User: A tryptophan lines a hydrophobic patch on my target, the COQ9 C-terminal domain-containing protein from Acetobacter, and my 66-residue minibinder meets it with a tryptophan of its own.

Target: MSGRDRILQFAAGAGYGLLQGMTPPSVEHSGERDQALKALAGVAGEKGWTLAALKDVAGPDADLLFPGGRTEILEAWADLVDREMTERVLLAIDEGECPRLSQKVRRAVLERLDILEPYRTAERRAATVLLSPCAGTIAPRILSRTVNAIWDASEDVSGGVTWATKRISLTGIYVPTFLAWLGGADHGRVERILDSGLARTRRLGELKQRMFRPGGLRAA

Starting binder: SPYRRRVRRLARQLRRLLRDHPGASEDEIVQEMLRLQREDSRDWPENDGPSNLFSEDQVRAVLRSL

Computed backbone of the complex, before any changes:
């Protein structure tokens, strides 16, 4: 499957996941699971996300930590990264950084990628598993939890009927940024792609607001 | 629930406002939170409209519950 086909398949799965699994179950976590996940992620680029590699780095019984196998391991790893991202963003906000909502969202995406920087090869191996036809709904669930975690880290208090559209718009910002980073984009290019996505969302929102004002576009 | 998550986010912001403004009255904290909500709404246009934001009474109720 070509890289373009994998990107298109991922985007389609992301759309279905957001519509179908709007509140996927929370991922169980513990210090022991987190330590095993970090150890595995350190070698997964070379050895893959396998139970054998997990046992090599975390001991012969480490598979008992993840009875759901590779699927559970990948979901738990993404959850661990989401939790570390959230911790970093909330600390920055507490220190007076990122006063605006869009800056908090921007920071969350960049912090997530900074956490993942030493694991780029491992993330590429994870992507081949998650984009495979046999993966089912794993990628949409992971994406849904990450999008929720970014909104949680951003302390967004808005709600009501816009929560689905906010998940869709953030997906449209996050996924291209993540895939560019996965493909080898440096920090500067990642930031440009992220900032372009944020700007497009702002412009689309402004257009939407003008279209629904009394008198429509003529009132301008 | 989505509402409980929103309330937790609001509570966290209110705790920060209390920490950063220890001499502020309840009314001052409530008004500052409402101002921040409006700024965030402008910054992410999908949040436009007051029905998507916490009301003054809701903010005050959460603040009193801390």
């Amino acid at each position: 499957m070509s890289g373009r086909d994998r990107i298109l398949q991922f985007a389609a799965g992301a759309g279905y996941g957001l519509l179908q699994g709007m509140t996927p179950p929370s991922v169980e976590h513990s210090g022991e699971r987190d330590q095993a996940l970090k150890a595995l992620a350190g070698v997964a680029g070379e050895k893959g996300w396998t139970l054998a590699a997990l046992k090599d780095v975390a001991g012969p019984d480490a598979d008992l930590l993840f009875p759901g196998g590779r699927t559970e391991i990948l979901e738990a790893w993404a959850d661990l990264v989401d939790r570390e991202m959230t911790e970093r963003v909330l600390l920055a906000i507490d220190e007076g950084e990122c006063p605006r909502l869009s800056q908090k969202v921007r920071r969350a995406v960049l912090e997530r990628l900074d956490i993942l920087e030493p694991y780029r090869t491992a993330e590429r191996r994870a992507a081949t598993v998650l984009l495979s036809p046999c993966a089912g709904t794993i990628a949409p669930r992971i994406l849904s939890r990450t999008v929720n975690a970014i909104w949680d880290a951003s302390e967004d208090v808005s709600g009501g009927v816009t929560w689905a559209t906010k998940r869709i718009s953030l997906t449209g910002i996050y996924v291209p940024t993540f895939l560019a980073w996965l493909g080898g984009a440096d920090h500067g290019r990642v930031e440009r792609i992220l900032d372009s996505g944020l700007a497009r969302t702002r412009r689309l929102g402004e257009l939407k607001q003008r279209m629904f004002r009394p008198g429509g576009l003529r009132a301008a | 629930s989505p509402y409980r998550r929103r309330v937790r986010r609001l509570a966290r912001q209110l705790r920060r406002l209390l920490r950063d403004h220890p001499g502020a009255s309840e009314d001052e904290i409530v008004q500052e939170m409402l101002r921040l909500q409006r700024e965030d709404s402008r910054d992410w246009p999908e949040n436009d409209g007051p029905s998507n934001l916490f009301s003054e009474d809701q903010v005050r109720a959460v603040l009193r519950s801390l």

Model: Those are target Trp151 and binder Trp44, which sits in the loop after the binder's second helix. Every structure and outcome here is predicted, and none is measured.

User: Each trial edits the best binder so far, the parent sequence. In helix 1, Arg9 lies against target Glu155 and Asp156 and forms a salt bridge with Asp152. Is R9G likely to gain or lose affinity?

Model: It is predicted to gain affinity, so R9G carries forward. Gly9 only grazes the target, while binder Arg5 now reaches target Trp163. Removing a long side chain may let its neighbors settle better.

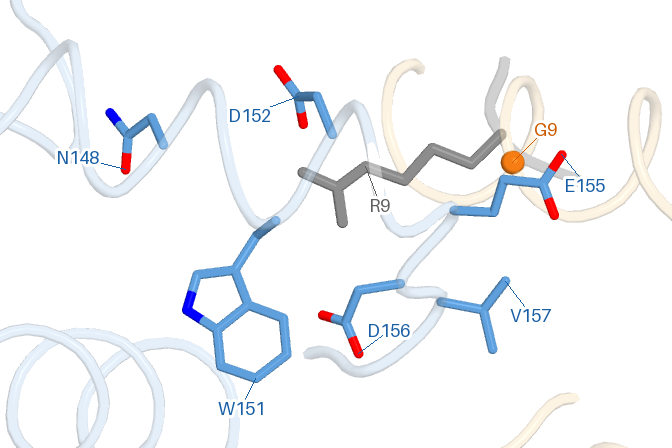
R9G, with the old side chain gray, the new residue orange and target residues blue, including Asp152, Glu155 and Asp156. Only one of the repeated predictions is pictured each time, with dashes for its possible hydrogen bonds; some don't hold up in repeat predictions, and the text doesn't count them.

User: Loop residue Asn52 hydrogen-bonds to target Thr162. How would you describe the impact of N52L?

Model: Negligible, by prediction, so the parent sequence stays. Leu52 rests on target Gly159, Gly160 and Thr162 and makes a backbone hydrogen bond with Gly159, perhaps offsetting the lost bond.

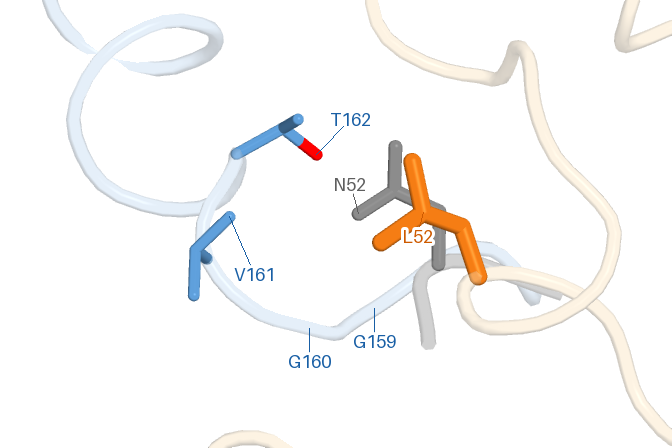
N52L beside target Gly159, Gly160 and Thr162.

User: Arg16 in helix 1 touches target Ile93 and pairs with Asp94 and Glu155, though Lys104 is close. Is the binder worse after R16A?

Model: Yes, predicted binding is far worse. Ala16 only brushes target Ile93 and Gly96, and the binder shifts position. Those polar contacts probably help hold the helix in place.

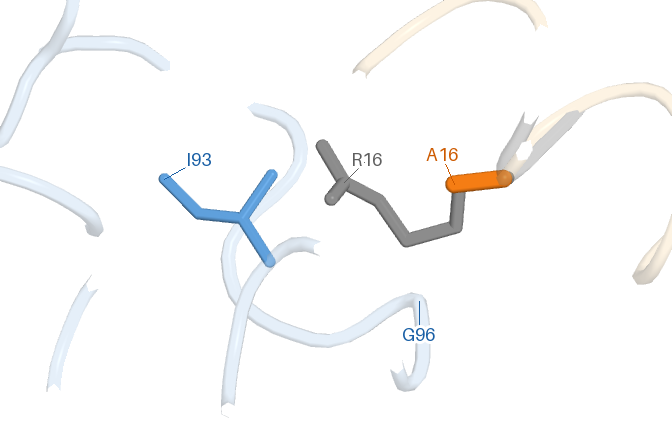
R16A near target Ile93 and Gly96, with the old binder laid onto the new pose.

User: Gly9 skims target Glu155 and Val157. Asp43, in helix 2, pairs with target Arg100 and Arg202 and hydrogen-bonds to Leu101 and Ser102. My colleague thinks G9P with D43A binds more poorly. Is that true?

Model: Yes, much more poorly in the prediction. Pro9 gains contact with target Glu155 through Val157, but Ala43 loses the salt bridges and hydrogen bonds. That loss is a plausible cause, though this trial cannot separate the edits.

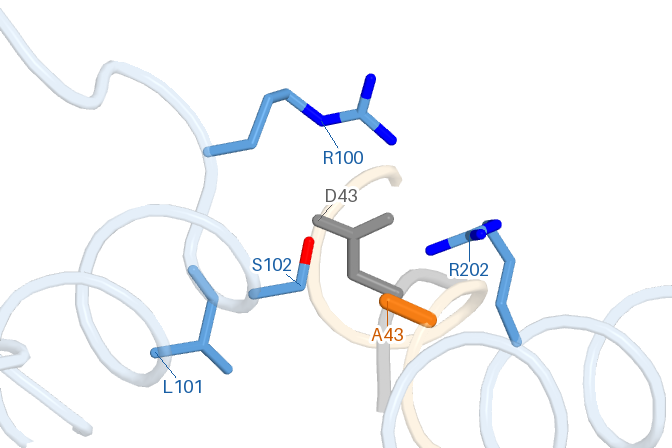
D43A among target Arg100, Leu101, Ser102 and Arg202.

User: Arg5 in helix 1 leans on target Trp163 and pairs with Asp152 and Asp156. Would R5E bind less well than the parent sequence?

Model: Yes, it is expected to bind far less well. Both salt bridges disappear, and Glu5 sits close to target Asp152, where the like charges probably repel.

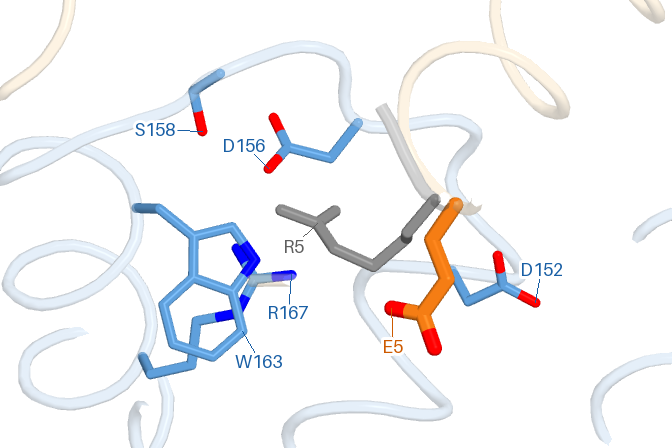
R5E near target Asp152, Asp156 and Trp163.

User: Loop residue Asp48 scarcely reaches target Thr162. Assess whether D48P gains or loses affinity.

Model: A gain is predicted, and D48P joins the parent sequence. Pro48 meets target Gln209, and binder Glu46 adds a hydrogen bond to target Thr165. Proline restricts the backbone, which may steady the loop in a suitable shape.

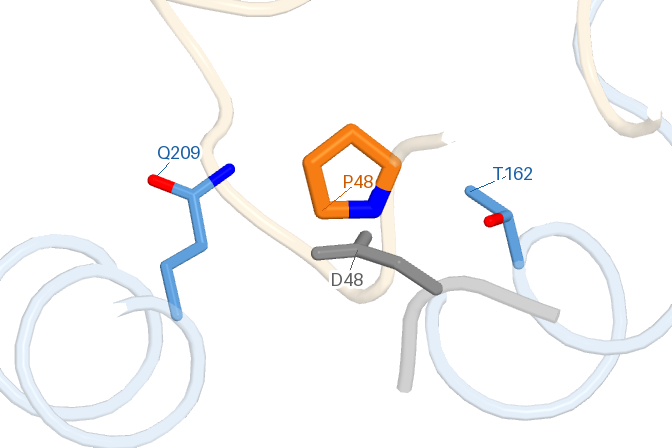
D48P with target Thr162 and Gln209.

User: What is the impact of D43A alone? Asp43 still engages target Arg100, Leu101, Ser102 and Arg202.

Model: Strongly negative, as modelled. Ala43 keeps only a faint contact with target Arg100. The carboxylate seems well suited here because it both pairs with two arginines and accepts hydrogen bonds, and a methyl group does neither.

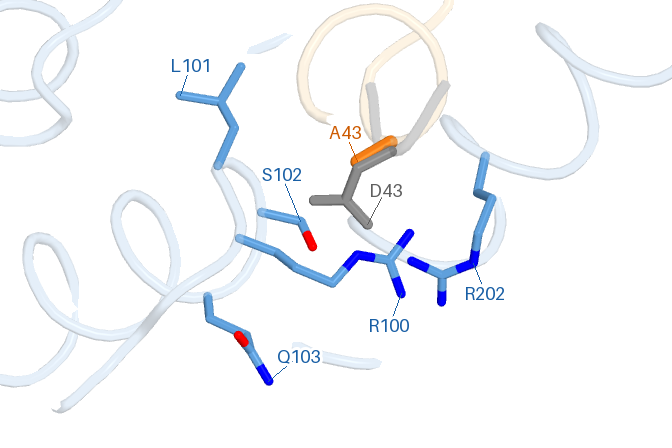
D43A beside target Arg100, Ser102, Gln103 and Arg202.

User: Asp40 in helix 2 touches target Leu101 and hydrogen-bonds to its backbone. Does D40A make a worse binder?

Model: Yes, computed binding is worse. Ala40 still touches target Leu101 but loses the hydrogen bond, suggesting that contact alone is not enough.

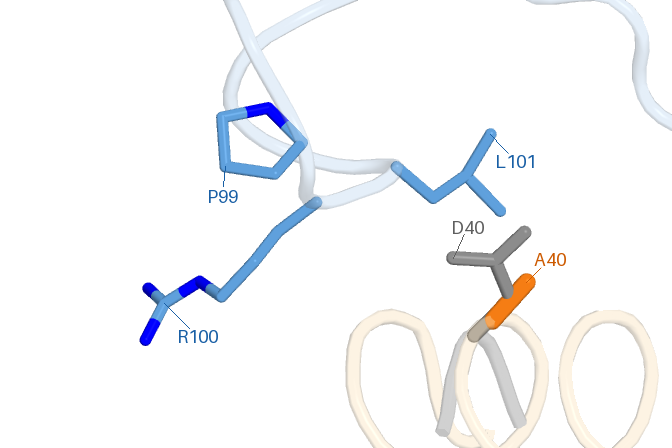
D40A beside target Pro99, Arg100 and Leu101.

User: Arg8 in helix 1 has no lasting target contact. My colleague expects R8D to weaken binding. Do you agree?

Model: No, predicted binding is comparable, and the parent sequence stands. Asp8 also stays clear of the target, probably why the charge reversal is tolerated.

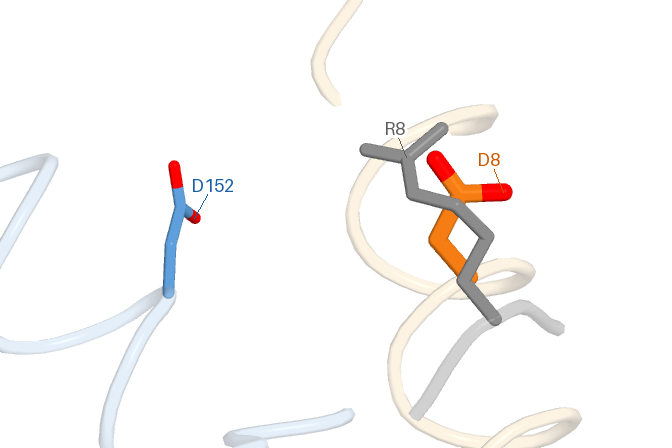
R8D with target Asp152.

User: Arg5 contacts target Asp152, Asp156, Ser158 and Trp163, while Asn52 now rests on target Gly159. Would R5A with N52D bind less well?

Model: No, it is predicted to bind better, and both edits carry forward. Ala5 gives up nearly all contact, while binder Pro2 settles on target Trp163. Asp52 hydrogen-bonds to the backbone of target Gly159 and to both backbone and side chain of Thr162. These bonds may outweigh losing the arginine, and alanine avoids glutamate's repulsion, but neither edit can be credited alone.

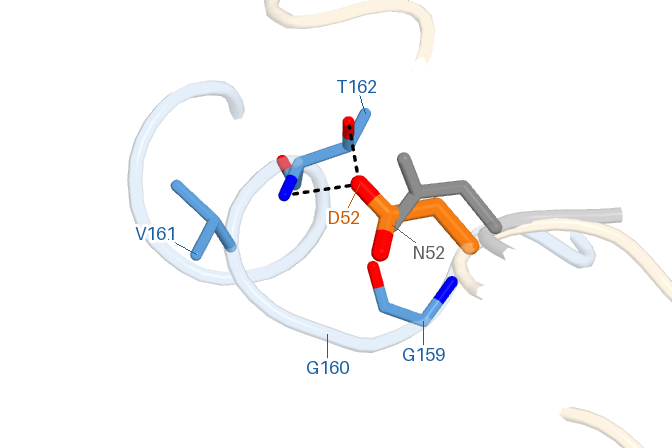
N52D against target Gly159, Gly160, Val161 and Thr162.

User: Pro2, at the start of helix 1, now lies on target Trp163. Is P2K likely to gain or lose affinity?

Model: It is expected to lose affinity. Lys2 still touches that tryptophan, while binder Glu46 loses its bond to target Ser169. The local contacts do not explain the drop.

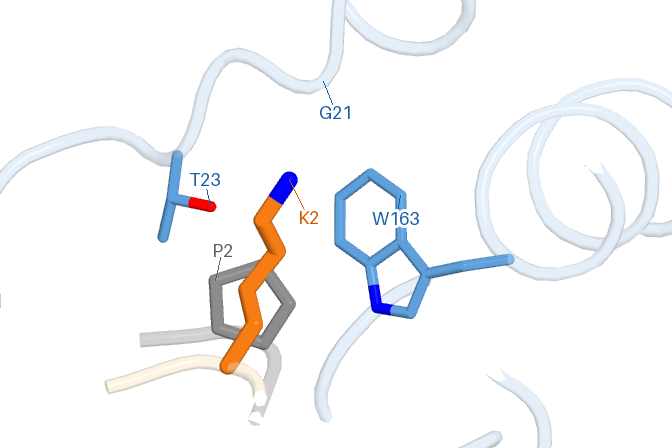
P2K near target Thr23 and Trp163.

User: Gln13 in helix 1 bonds to the backbone of target Glu155. Loop residue Glu46 touches target Lys166 and bonds to Thr165 and Ser169. How would you describe the impact of Q13Y with E46R?

Model: Negative, the prediction says. Tyr13 trades its backbone bond for one to target Lys104, and Arg46 loses both hydrogen bonds. A positive charge may sit poorly near target Lys166, but either edit could be responsible.

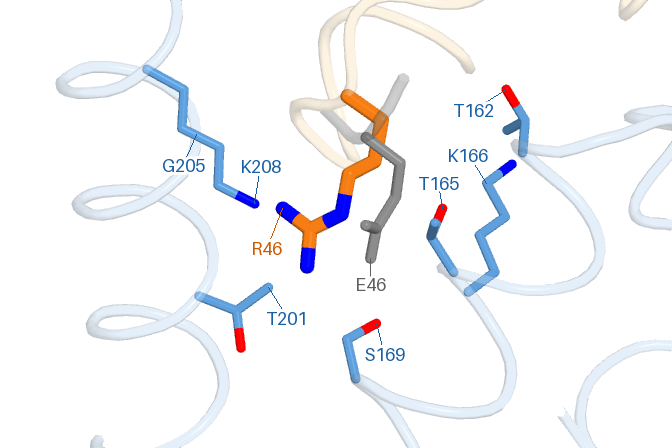
E46R near target Thr165, Lys166 and Ser169.

User: Gly49 in the loop makes no consistent target contact. Is the binder worse after G49P?

Model: No, modelled binding is about the same, and the edit is not kept. Pro49 merely brushes target Thr162, apparently adding little.

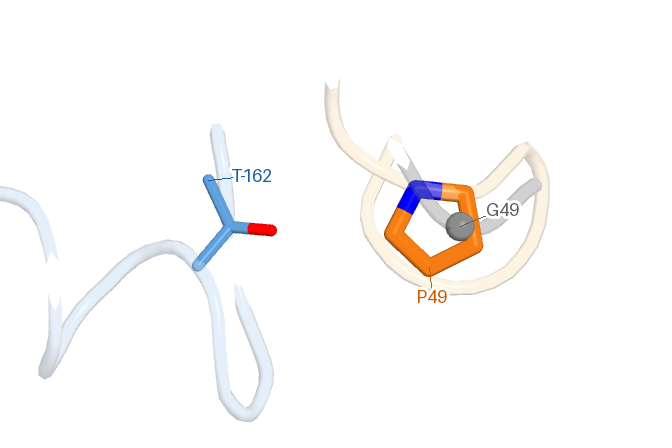
G49P beside target Thr162.

User: Asp40 bonds to target Leu101, and loop residue Asn47 lightly touches target Val161, Thr162 and Thr165. My colleague suspects D40W with N47H binds more poorly. Your opinion?

Model: The prediction agrees, by a large margin. Trp40 bonds to the backbone of target Pro99 instead, His47 meets target Gln209, and binder Asp43 loses its salt bridge to target Arg202. Added bulk may disturb the neighboring contacts, though neither edit is isolated.

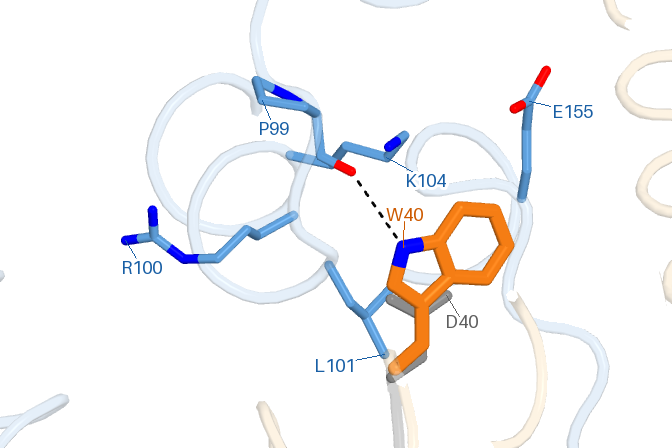
D40W near target Pro99, Arg100 and Leu101.

User: Arg16 pairs with target Asp94 and Glu155, and Glu46 bonds to target Thr165 and Ser169. Would R16H with E46D bind less well?

Model: Yes, less well, as computed. His16 hydrogen-bonds to target Glu155 but forms no salt bridges, and Asp46 keeps the bond to target Thr165 while missing Ser169. Lost charge at one position or shorter reach at the other could explain it.

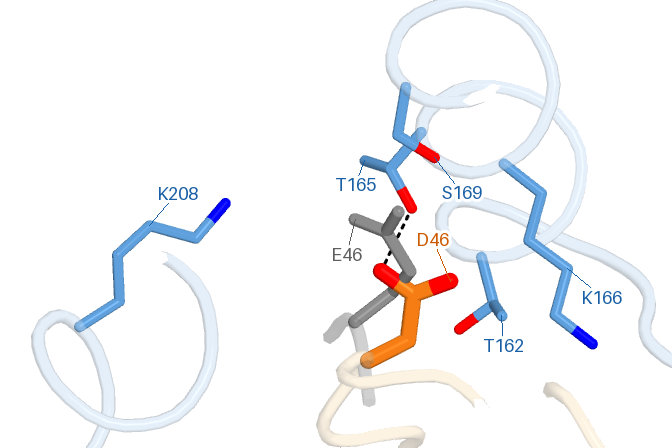
E46D near target Thr162, Thr165 and Ser169.

User: Gln37 in helix 2 sits against target Val157. Does Q37L look likely to gain or lose affinity?

Model: A loss is predicted. Leu37 touches the same valine, so the contacts offer no clear reason.

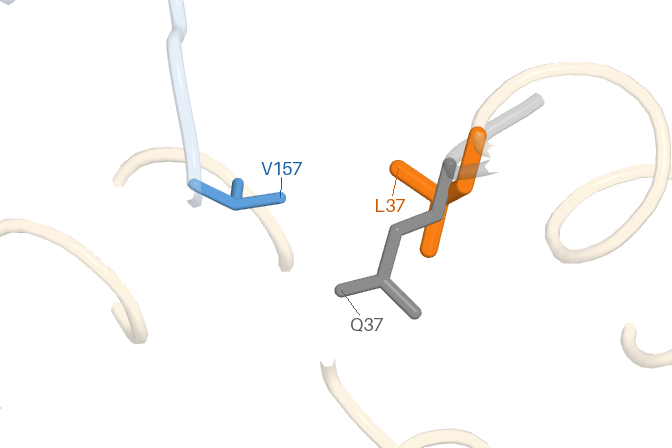
Q37L against target Val157.

User: Arg4 in helix 1 has no stable partner on the target. What impact does R4A have?

Model: A negligible one is expected, leaving the parent sequence unchanged. Ala4 has no partner either, so the position appears to lie outside the interface.

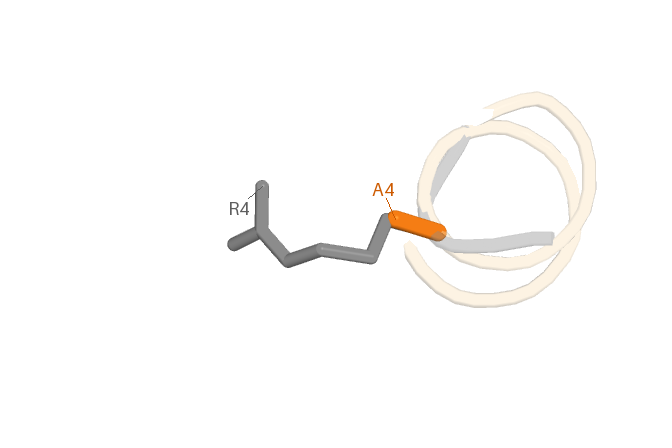
R4A, with no target residue close enough to draw.

User: Arg16 has its salt bridges to target Asp94 and Glu155, and loop residue Pro45 rests on target Gly205. Is the binder worse after R16H with P45N?

Model: No, it is predicted to bind about the same, and neither edit is kept. His16 touches target Ile93 and bonds to Glu155, while Asn45 adds a bond to the backbone of target Thr201. Histidine may be an adequate substitute, which would implicate E46D earlier, or Asn45 may be compensating for it.

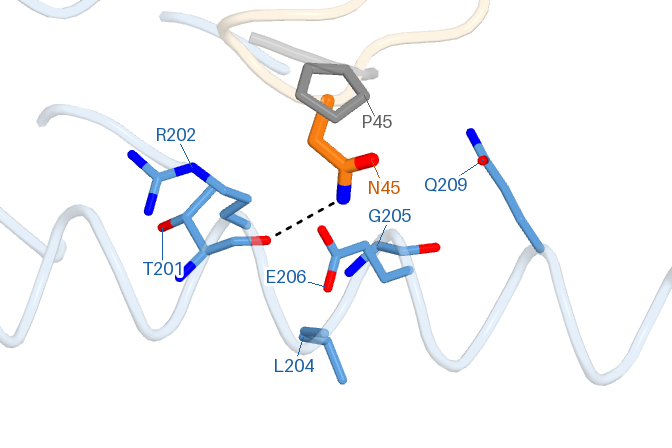
P45N near target Thr201, Arg202 and Gly205.

User: Which design is best overall?

Model: The one carrying R5A, R9G, D48P and N52D. It is predicted to bind far better than the start, with a confidently modelled interface.

Final binder: SPYRARVRGLARQLRRLLRDHPGASEDEIVQEMLRLQREDSRDWPENPGPSDLFSEDQVRAVLRSL

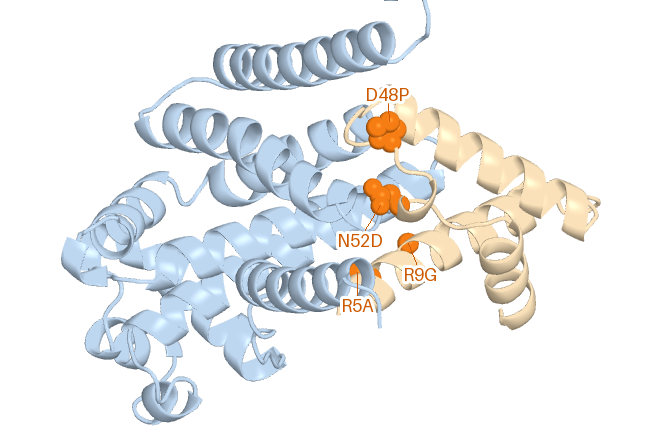
The whole final complex, with the target pale blue, the binder pale orange and side chains that differ from the start as orange spheres.

User: What does this target want from a binder?

Model: The predictions favor aspartate at binder position 43, pairing with target Arg100 and Arg202, and at 40, bonding to the Leu101 backbone. Position 16 needs a polar side chain that reaches target Glu155, with arginine best supported and histidine possibly tolerated. Binder Trp44 lies against target Val105, Trp151, Ile173 and Leu198, suggesting a need for a large aromatic group, though no edit tests it.

In the binder's loop, they favor Pro48 and, on evidence from paired edits, Glu46 reaching target Ser169 and Asp52 bonding to target Thr162. In its helices, they favor Pro2, Gly9 and Gln37 and accept Ala5, while positions 4 and 8 tolerate the edits tried.

They argue against glutamate at 5 beside target Asp152, alanine at 16, 40 or 43, lysine at 2 and leucine at 37.